Designing a minibinder against a bacterial MmcQ/YjbR family protein

The surface our binder covers is a hydrophobic patch of strand and helix, bordered by loops and flanked by lysines. It belongs to a bacterial DNA-binding protein of the MmcQ/YjbR family. Every structure and effect we discuss comes from a computed model of the interface, with nothing measured.

Here is the target: MSRKGEQVMEQLLAAALKYPGAHEDHPWGETVVKVKGKIFLFLSLLGRSDGGAFFGCSMKLPHSRGSALMLLPFVHPMAYGLGKSGWVSARFKKGDVPPLPLLLQWLDESYRAVAPKKLVATLSPGARSASTSSRRRPR

And here is the starting binder, 87 residues long: MTPEEKLRRFLSRLSPETQRRLAEVAQGEFADDEDFLIFFMAQLSSEEKEELADLLERNFPSIGEARRAIERYFEELRREGKVPAAR

Predicted structure:
Amino acid sequence: MSRKGEQVMEQLLAAALKYPGAHEDHPWGETVVKVKGKIFLFLSLLGRSDGGAFFGCSMKLPHSRGSALMLLPFVHPMAYGLGKSGWVSARFKKGDVPPLPLLLQWLDESYRAVAPKKLVATLSPGARSASTSSRRRPR
Amino acid sequence: MTPEEKLRRFLSRLSPETQRRLAEVAQGEFADDEDFLIFFMAQLSSEEKEELADLLERNFPSIGEARRAIERYFEELRREGKVPAAR
Repeated sequence: MSRKGEQVMEQLLAAALKYPGAHEDHPWGETVVKVKGKIFLFLSLLGRSDGGAFFGCSMKLPHSRGSALMLLPFVHPMAYGLGKSGWVSARFKKGDVPPLPLLLQWLDESYRAVAPKKLVATLSPGARSASTSSRRRPR
Repeated sequence: MTPEEKLRRFLSRLSPETQRRLAEVAQGEFADDEDFLIFFMAQLSSEEKEELADLLERNFPSIGEARRAIERYFEELRREGKVPAAR
């Protein structure tokens, strides 16, 4: 049993719940995190796929989806109109240790894609201007 | 066959337990058709998801149209007493 994989998913869930307006829900045994009634994190713990060999998560990645699908073997498209909107699934086998730093980056992208602009505006106001390079004026 | 008839045939072949779970999702409150489809698909096996996704892609131009056809199917099942009544 992959205890490290469970720990990563628990850490991802905990991070999601710190976002403004985030709410955990367990409809029909699934774990999701919502903001204003919309899902930005879907956890597939101990998977519903037949065979029970996978676990993972789904998130909305309007910016990262294309490169993630191209470069990462654990990323799978969600079919139909969901994929077109940016949704992807990250699937891991029992024993895998999911890449938490990457998933946390995706979580931020997913929240920003789903949440109302007013709530997004309350996140780190300087995130876009976090460039630390000093402005150098010649002469 | 019409797109809706193809969908109804697919849904009718699922196990009674799967249909009961899907009926609960279909009567749920969703502000977003994407959220509806995410939960609906989550009730299916990997093989069932692939089959449904292919069917929807070939036959339904939008998630909203698919959602309405799904809701009609389960509403009929409830009316016929084949799944629990809506809350």

The binder's third helix lies across target I39, F42, L82 and W87. Its second helix meets target W28, while its fourth and fifth reach target Y80. Each mutant is built on the best design so far and compared with it. We call that design the reference, and replacement positions always belong to the binder.

1. We begin with F to L at position 30 and L to V at position 56, for a large predicted loss. In the reference, these loop and helix residues touch target W28 and Y80, respectively. The mutant has no reliable placement on the target. Shrinking both may weaken support at opposite edges of the site, though we cannot apportion the blame.

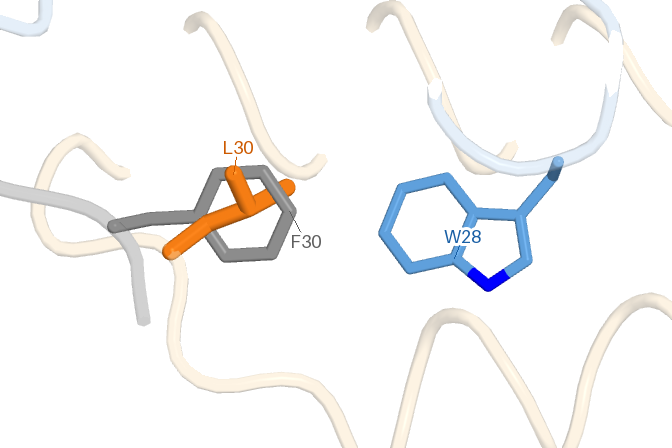
F to L at position 30 near target W28, with the old side chain gray, the new one orange and target residues blue. Here and below, any dashes link polar atoms that lie close in one sampled model; the text follows the consensus of the predictions, so the two can differ.

2. With I to F at position 63, predicted affinity falls. This residue in the fifth helix touches target Y80, G81 and L82 both before and after, and binder L37 loses target L82 while other contacts form. The ring may be awkwardly bulky, but the contacts offer no clear explanation.

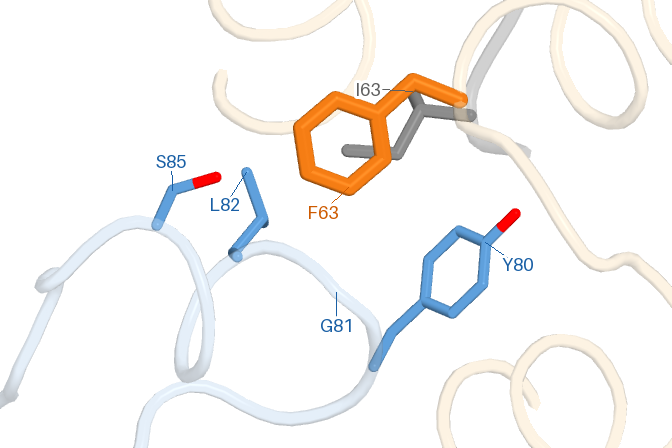
I to F at position 63 beside target Y80, G81, L82 and S85.

3. Next come L to V at position 56 and E to F at position 57, which come out behind in the prediction. Both sit in the fourth helix. Valine gives up target Y80, phenylalanine reaches target L82, and the binder shifts. Binder E34 loses its salt bridge to target K60, which pairs with binder D32 instead. The new hydrophobic contact apparently fails to compensate.

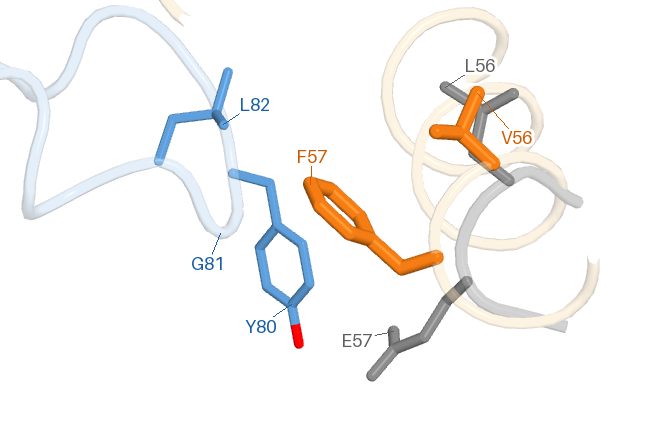
L to V at position 56 and E to F at position 57 near target Y80, G81 and L82, with the old binder overlaid on the new pose.

4. On its own, L to I at position 56 gives a predicted loss. Isoleucine no longer holds target Y80, and the backbone hydrogen bonds from binder F60 and S62 to that tyrosine disappear. Like valine, it branches close to the backbone, so leucine's shape probably reaches the ring better.

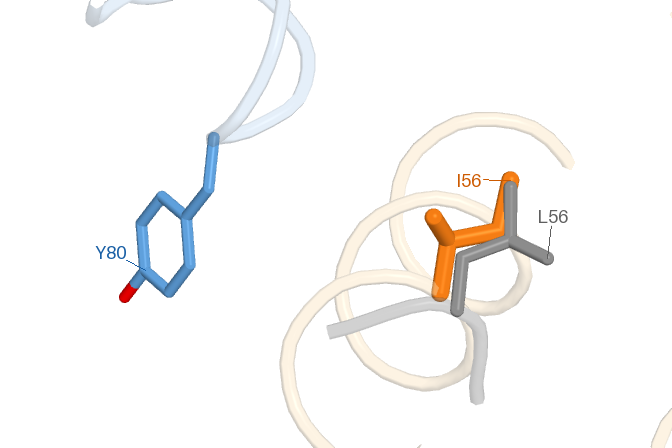
L to I at position 56 beside target Y80.

5. For A to T at position 42 with E to Y at position 57, predicted affinity falls sharply. In the reference, the alanine in the third helix rests against target F42 and the glutamate only grazes target Y80. The mutant finds no dependable pose. Crowding by threonine is plausible, but either replacement could be responsible.

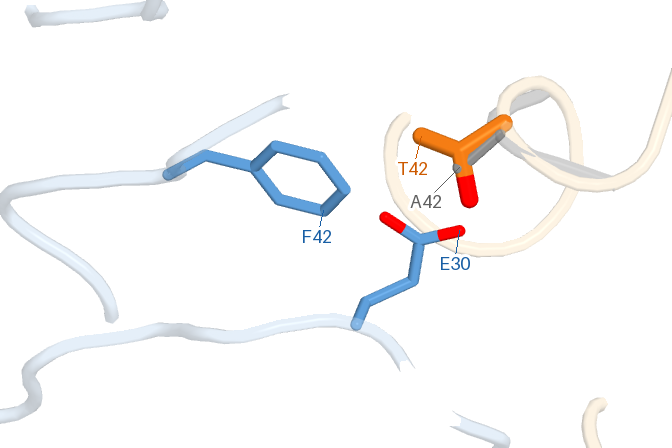
A to T at position 42 near target E30 and F42, with the mutant overlaid on the earlier pose.

6. D to F at position 35 comes out far behind in the prediction. The aspartate, early in the third helix, lies against target I39 and hydrogen-bonds to its backbone. A phenyl ring cannot supply that bond, which may be why the model cannot place this mutant with confidence.

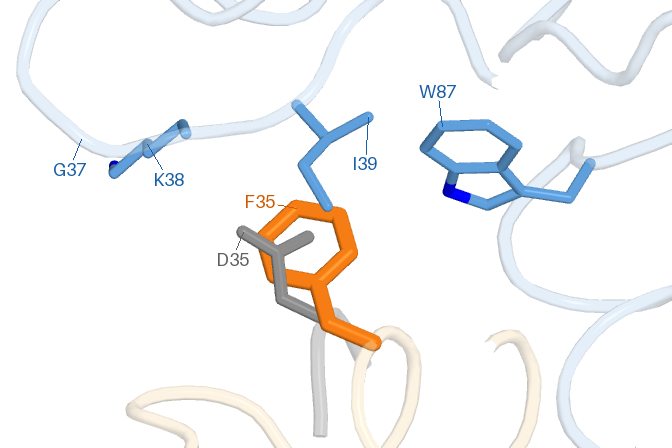
D to F at position 35 among target G37, K38, I39 and W87.

7. I to L at position 38 brings a predicted gain. Leucine keeps the contacts with target F42, L82 and W87 in the middle of the patch and adds target I39. Branching farther from the backbone, it probably fills this hollow better. A potentially repulsive approach of binder R21 to target R48 also disappears. This mutant becomes the reference.

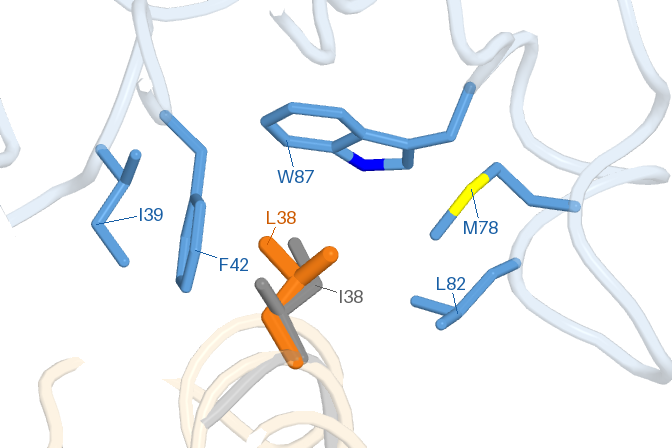
I to L at position 38 among target I39, F42, M78, L82 and W87.

8. E to D at position 29 leaves predicted affinity about level. Neither acid makes a lasting contact from this loop. Elsewhere, binder E57 gains a salt bridge to target K84, while binder A31 and A42 lose contacts. We keep the reference.

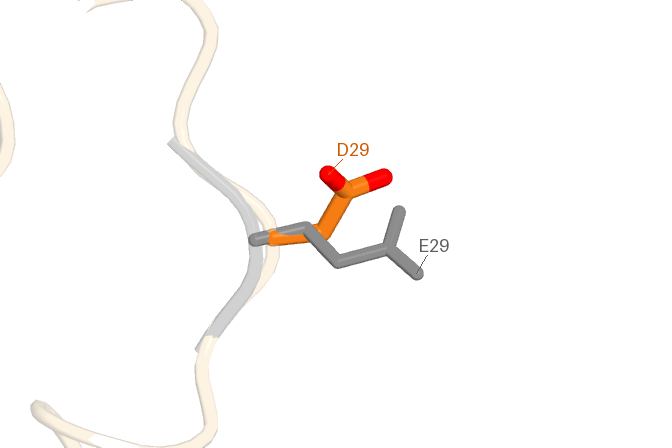
E to D at position 29, with no target residue close enough to draw.

9. Now take F to L at position 39 with I to L at position 63: predicted affinity rises. At 39, in the third helix, leucine retains target P27, W28, I39 and F42 and trades V32 for E30. At 63, it keeps only target G81, giving up Y80 and L82. Smaller bulk at 39 may let the helix settle, but neither replacement is tested alone. Both enter the new reference.

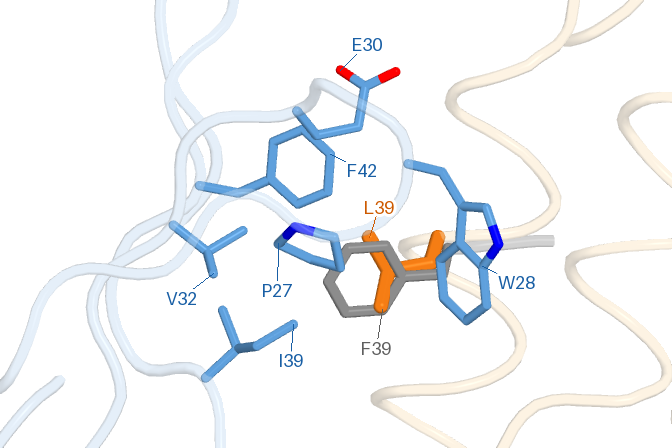
F to L at position 39 among target P27, W28, E30, V32, I39 and F42.

10. Pairing E to D at position 29 with Q to K at position 43 makes no real difference to the prediction. Position 29 still has no steady partner. In the third helix, glutamine only skims target W28 and E30, whereas lysine hydrogen-bonds to the backbone of the former and forms a salt bridge with the latter. Competition from water may offset these bonds, and neither replacement is kept.

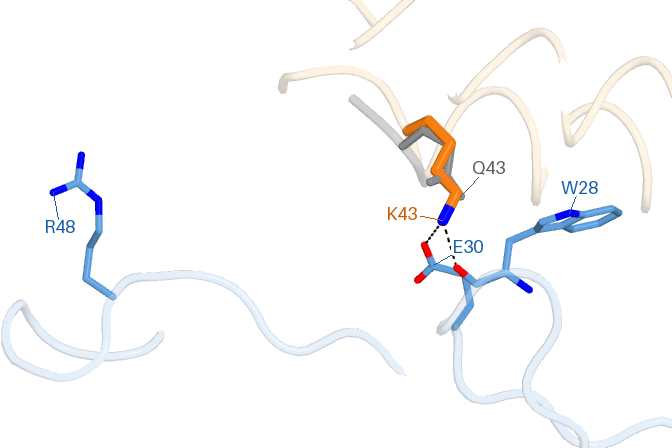
Q to K at position 43 near target W28, E30 and R48.

11. L to W at position 38, together with A to L at position 53, yields a predicted loss. The reference leucine at 38 now also touches target M78. Tryptophan keeps that contact but trades target I39 for S58, and binder A42 loses target F42. Position 53, in the fourth helix, meets target A79 either way. Either larger side chain might prop the surfaces apart.

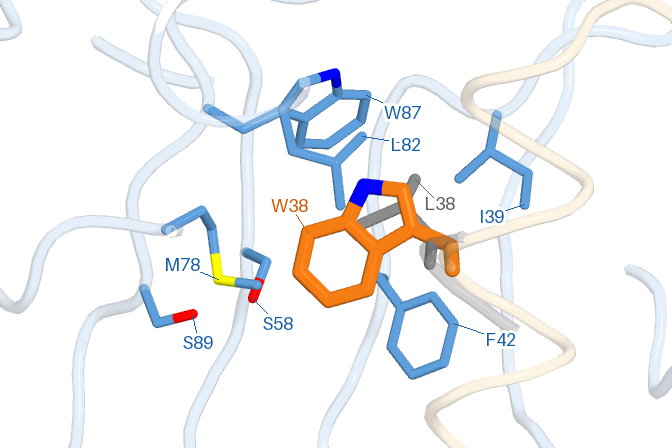
L to W at position 38 among target I39, F42, S58, M78, L82, W87 and S89.

12. With D to E at position 35 and L to F at position 38, the predicted loss is large. Glutamate still touches target I39 but lacks the backbone hydrogen bond, perhaps because it is too long. Phenylalanine, like tryptophan, exchanges target I39 for S58. Both replacements loosen the hold on the same target residue, and we cannot separate their effects.

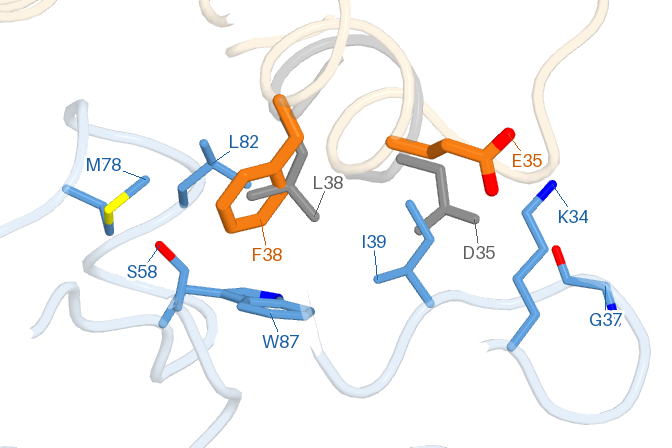
D to E at position 35 and L to F at position 38 near target K34, G37, I39, S58, M78, L82 and W87.

13. M to V at position 41 comes out even in the prediction. From the third helix, methionine only brushes target A79, and valine has no stable contact. There seems little to lose here, and the reference stands.

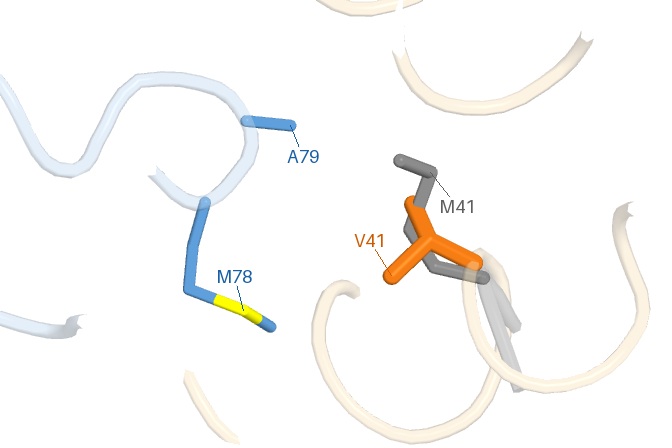
M to V at position 41 near target M78 and A79.

14. Predicted affinity falls steeply with D to P at position 35. The mutant has no trustworthy pose. Proline cannot reproduce aspartate's hydrogen bond to the target I39 backbone and may also distort the helix. That missing bond is a plausible common thread with phenylalanine and glutamate.

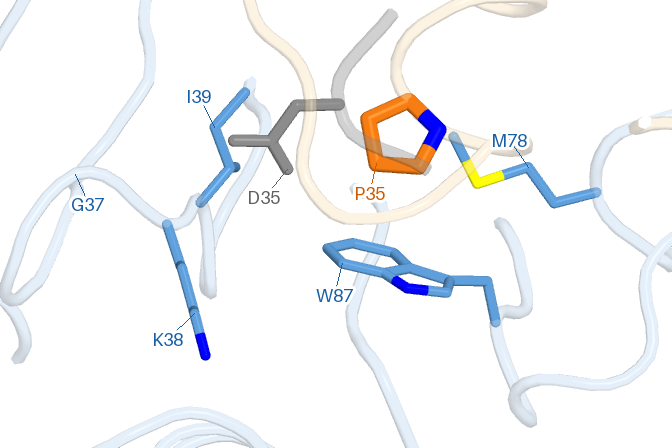
D to P at position 35 near target G37, K38, I39, M78 and W87.

15. L to P at position 63 holds predicted affinity roughly steady. Contact moves from target G81 to Y80. Proline is often tolerated at the beginning of a helix, which may apply here, but we retain leucine.

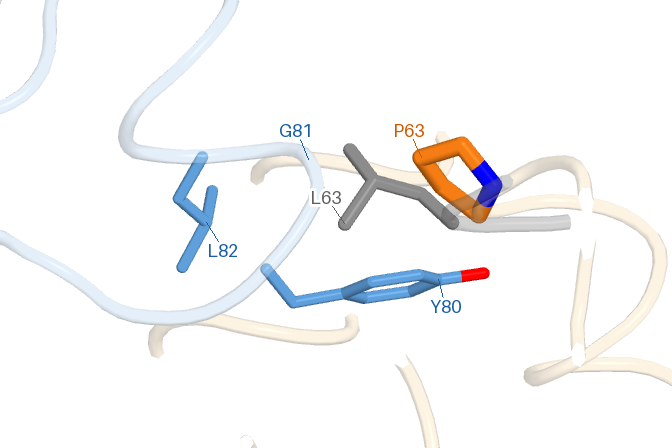
L to P at position 63 beside target Y80, G81 and L82.

16. The combination of E to R at position 24 and E to K at position 57 finishes far behind in the prediction. Arginine, in the second helix, lies against target W28, which glutamate only grazes. Position 57 touches target Y80 before and after. These contacts do not explain the drop, though reversing both charges may be unfavorable near the target's basic residues.

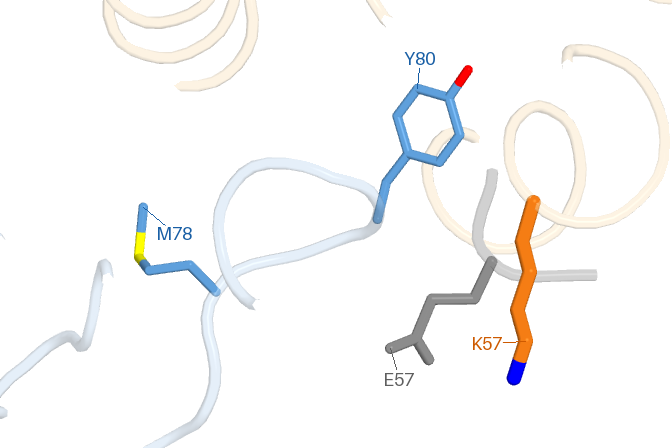
E to K at position 57 near target M78 and Y80.

17. For E to L at position 24, the prediction is essentially unchanged. Leucine, like glutamate, makes only glancing contact with target W28. A negative charge here therefore seems dispensable, and the reference stays.

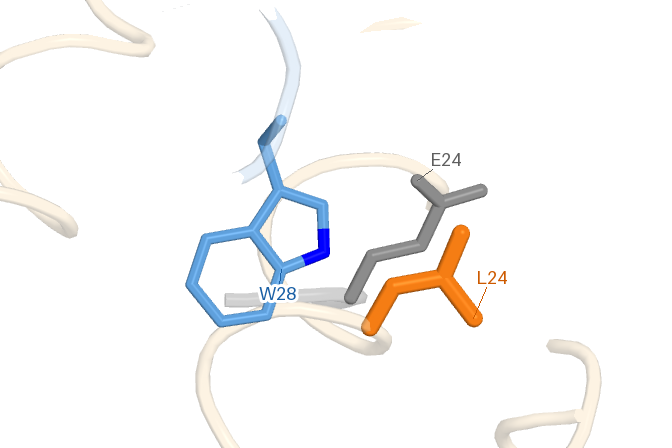
E to L at position 24 near target W28.

18. R to V at position 21 produces neither a predicted gain nor a loss. Arginine has no steady partner from the second helix, while valine reaches target W28. Binder V25 and F30 already cover that ring, so further contact may add little. We keep arginine.

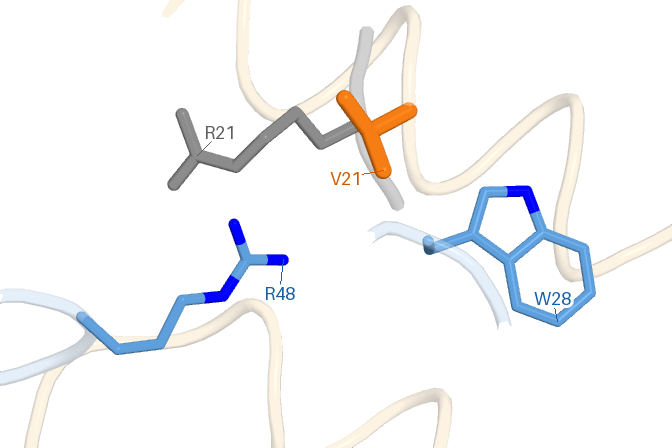
R to V at position 21 near target W28 and R48.

19. L to V at position 38 results in a large predicted loss. Valine keeps target F42, L82 and W87 but loses I39 and M78, suggesting it is too short to fill the hollow. A new contact between binder M41 and target A79 does not make up the difference.

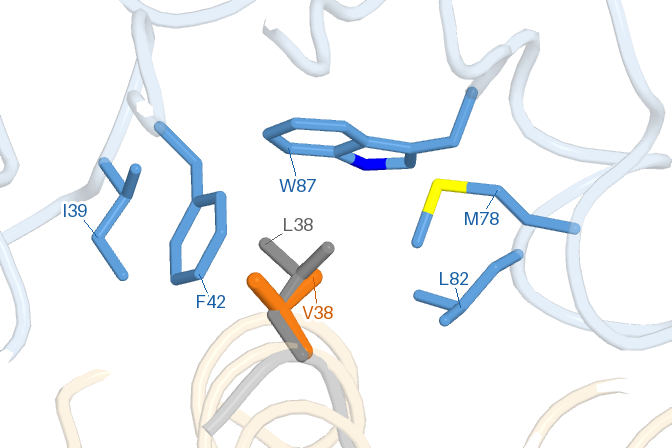
L to V at position 38 among target I39, F42, M78, L82 and W87.

The best design overall is mutant 9, carrying I to L at position 38, F to L at position 39 and I to L at position 63. It comes out far ahead of the start in the prediction, with a confidently modelled interface.

Its sequence is: MTPEEKLRRFLSRLSPETQRRLAEVAQGEFADDEDFLLLFMAQLSSEEKEELADLLERNFPSLGEARRAIERYFEELRREGKVPAAR

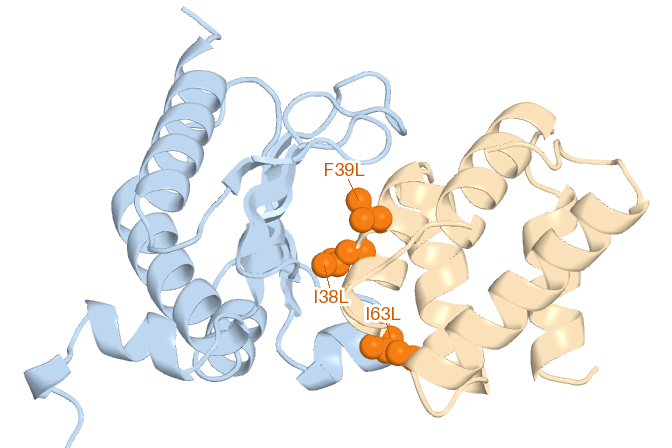
The final complex, with the target pale blue, the binder pale orange and side chains that differ from the start as orange spheres.

So what does this target want? The predictions favor aliphatic side chains of the right shape at the center. Leucine at binder position 38 spans target I39, F42, M78, L82 and W87, and leucine at 39 bridges toward target P27 and W28. Beside them, the predictions favor aspartate at 35, bonded to the target I39 backbone, and leucine at 56 over isoleucine.

The best model also keeps binder D32 and E34 paired with target K38 and K60, binder V25 and F30 against target W28, and a small alanine at 42, although none of these is tested alone. Binder positions 21, 24, 29, 41 and 43 accept some change without predicted benefit.

The predictions argue against valine at 38, phenylalanine at 63 and replacing the aspartate at 35. Less certainly, since they come in paired replacements, they also disfavor aromatic rings at 38 and reversing the charges at 24 and 57 together.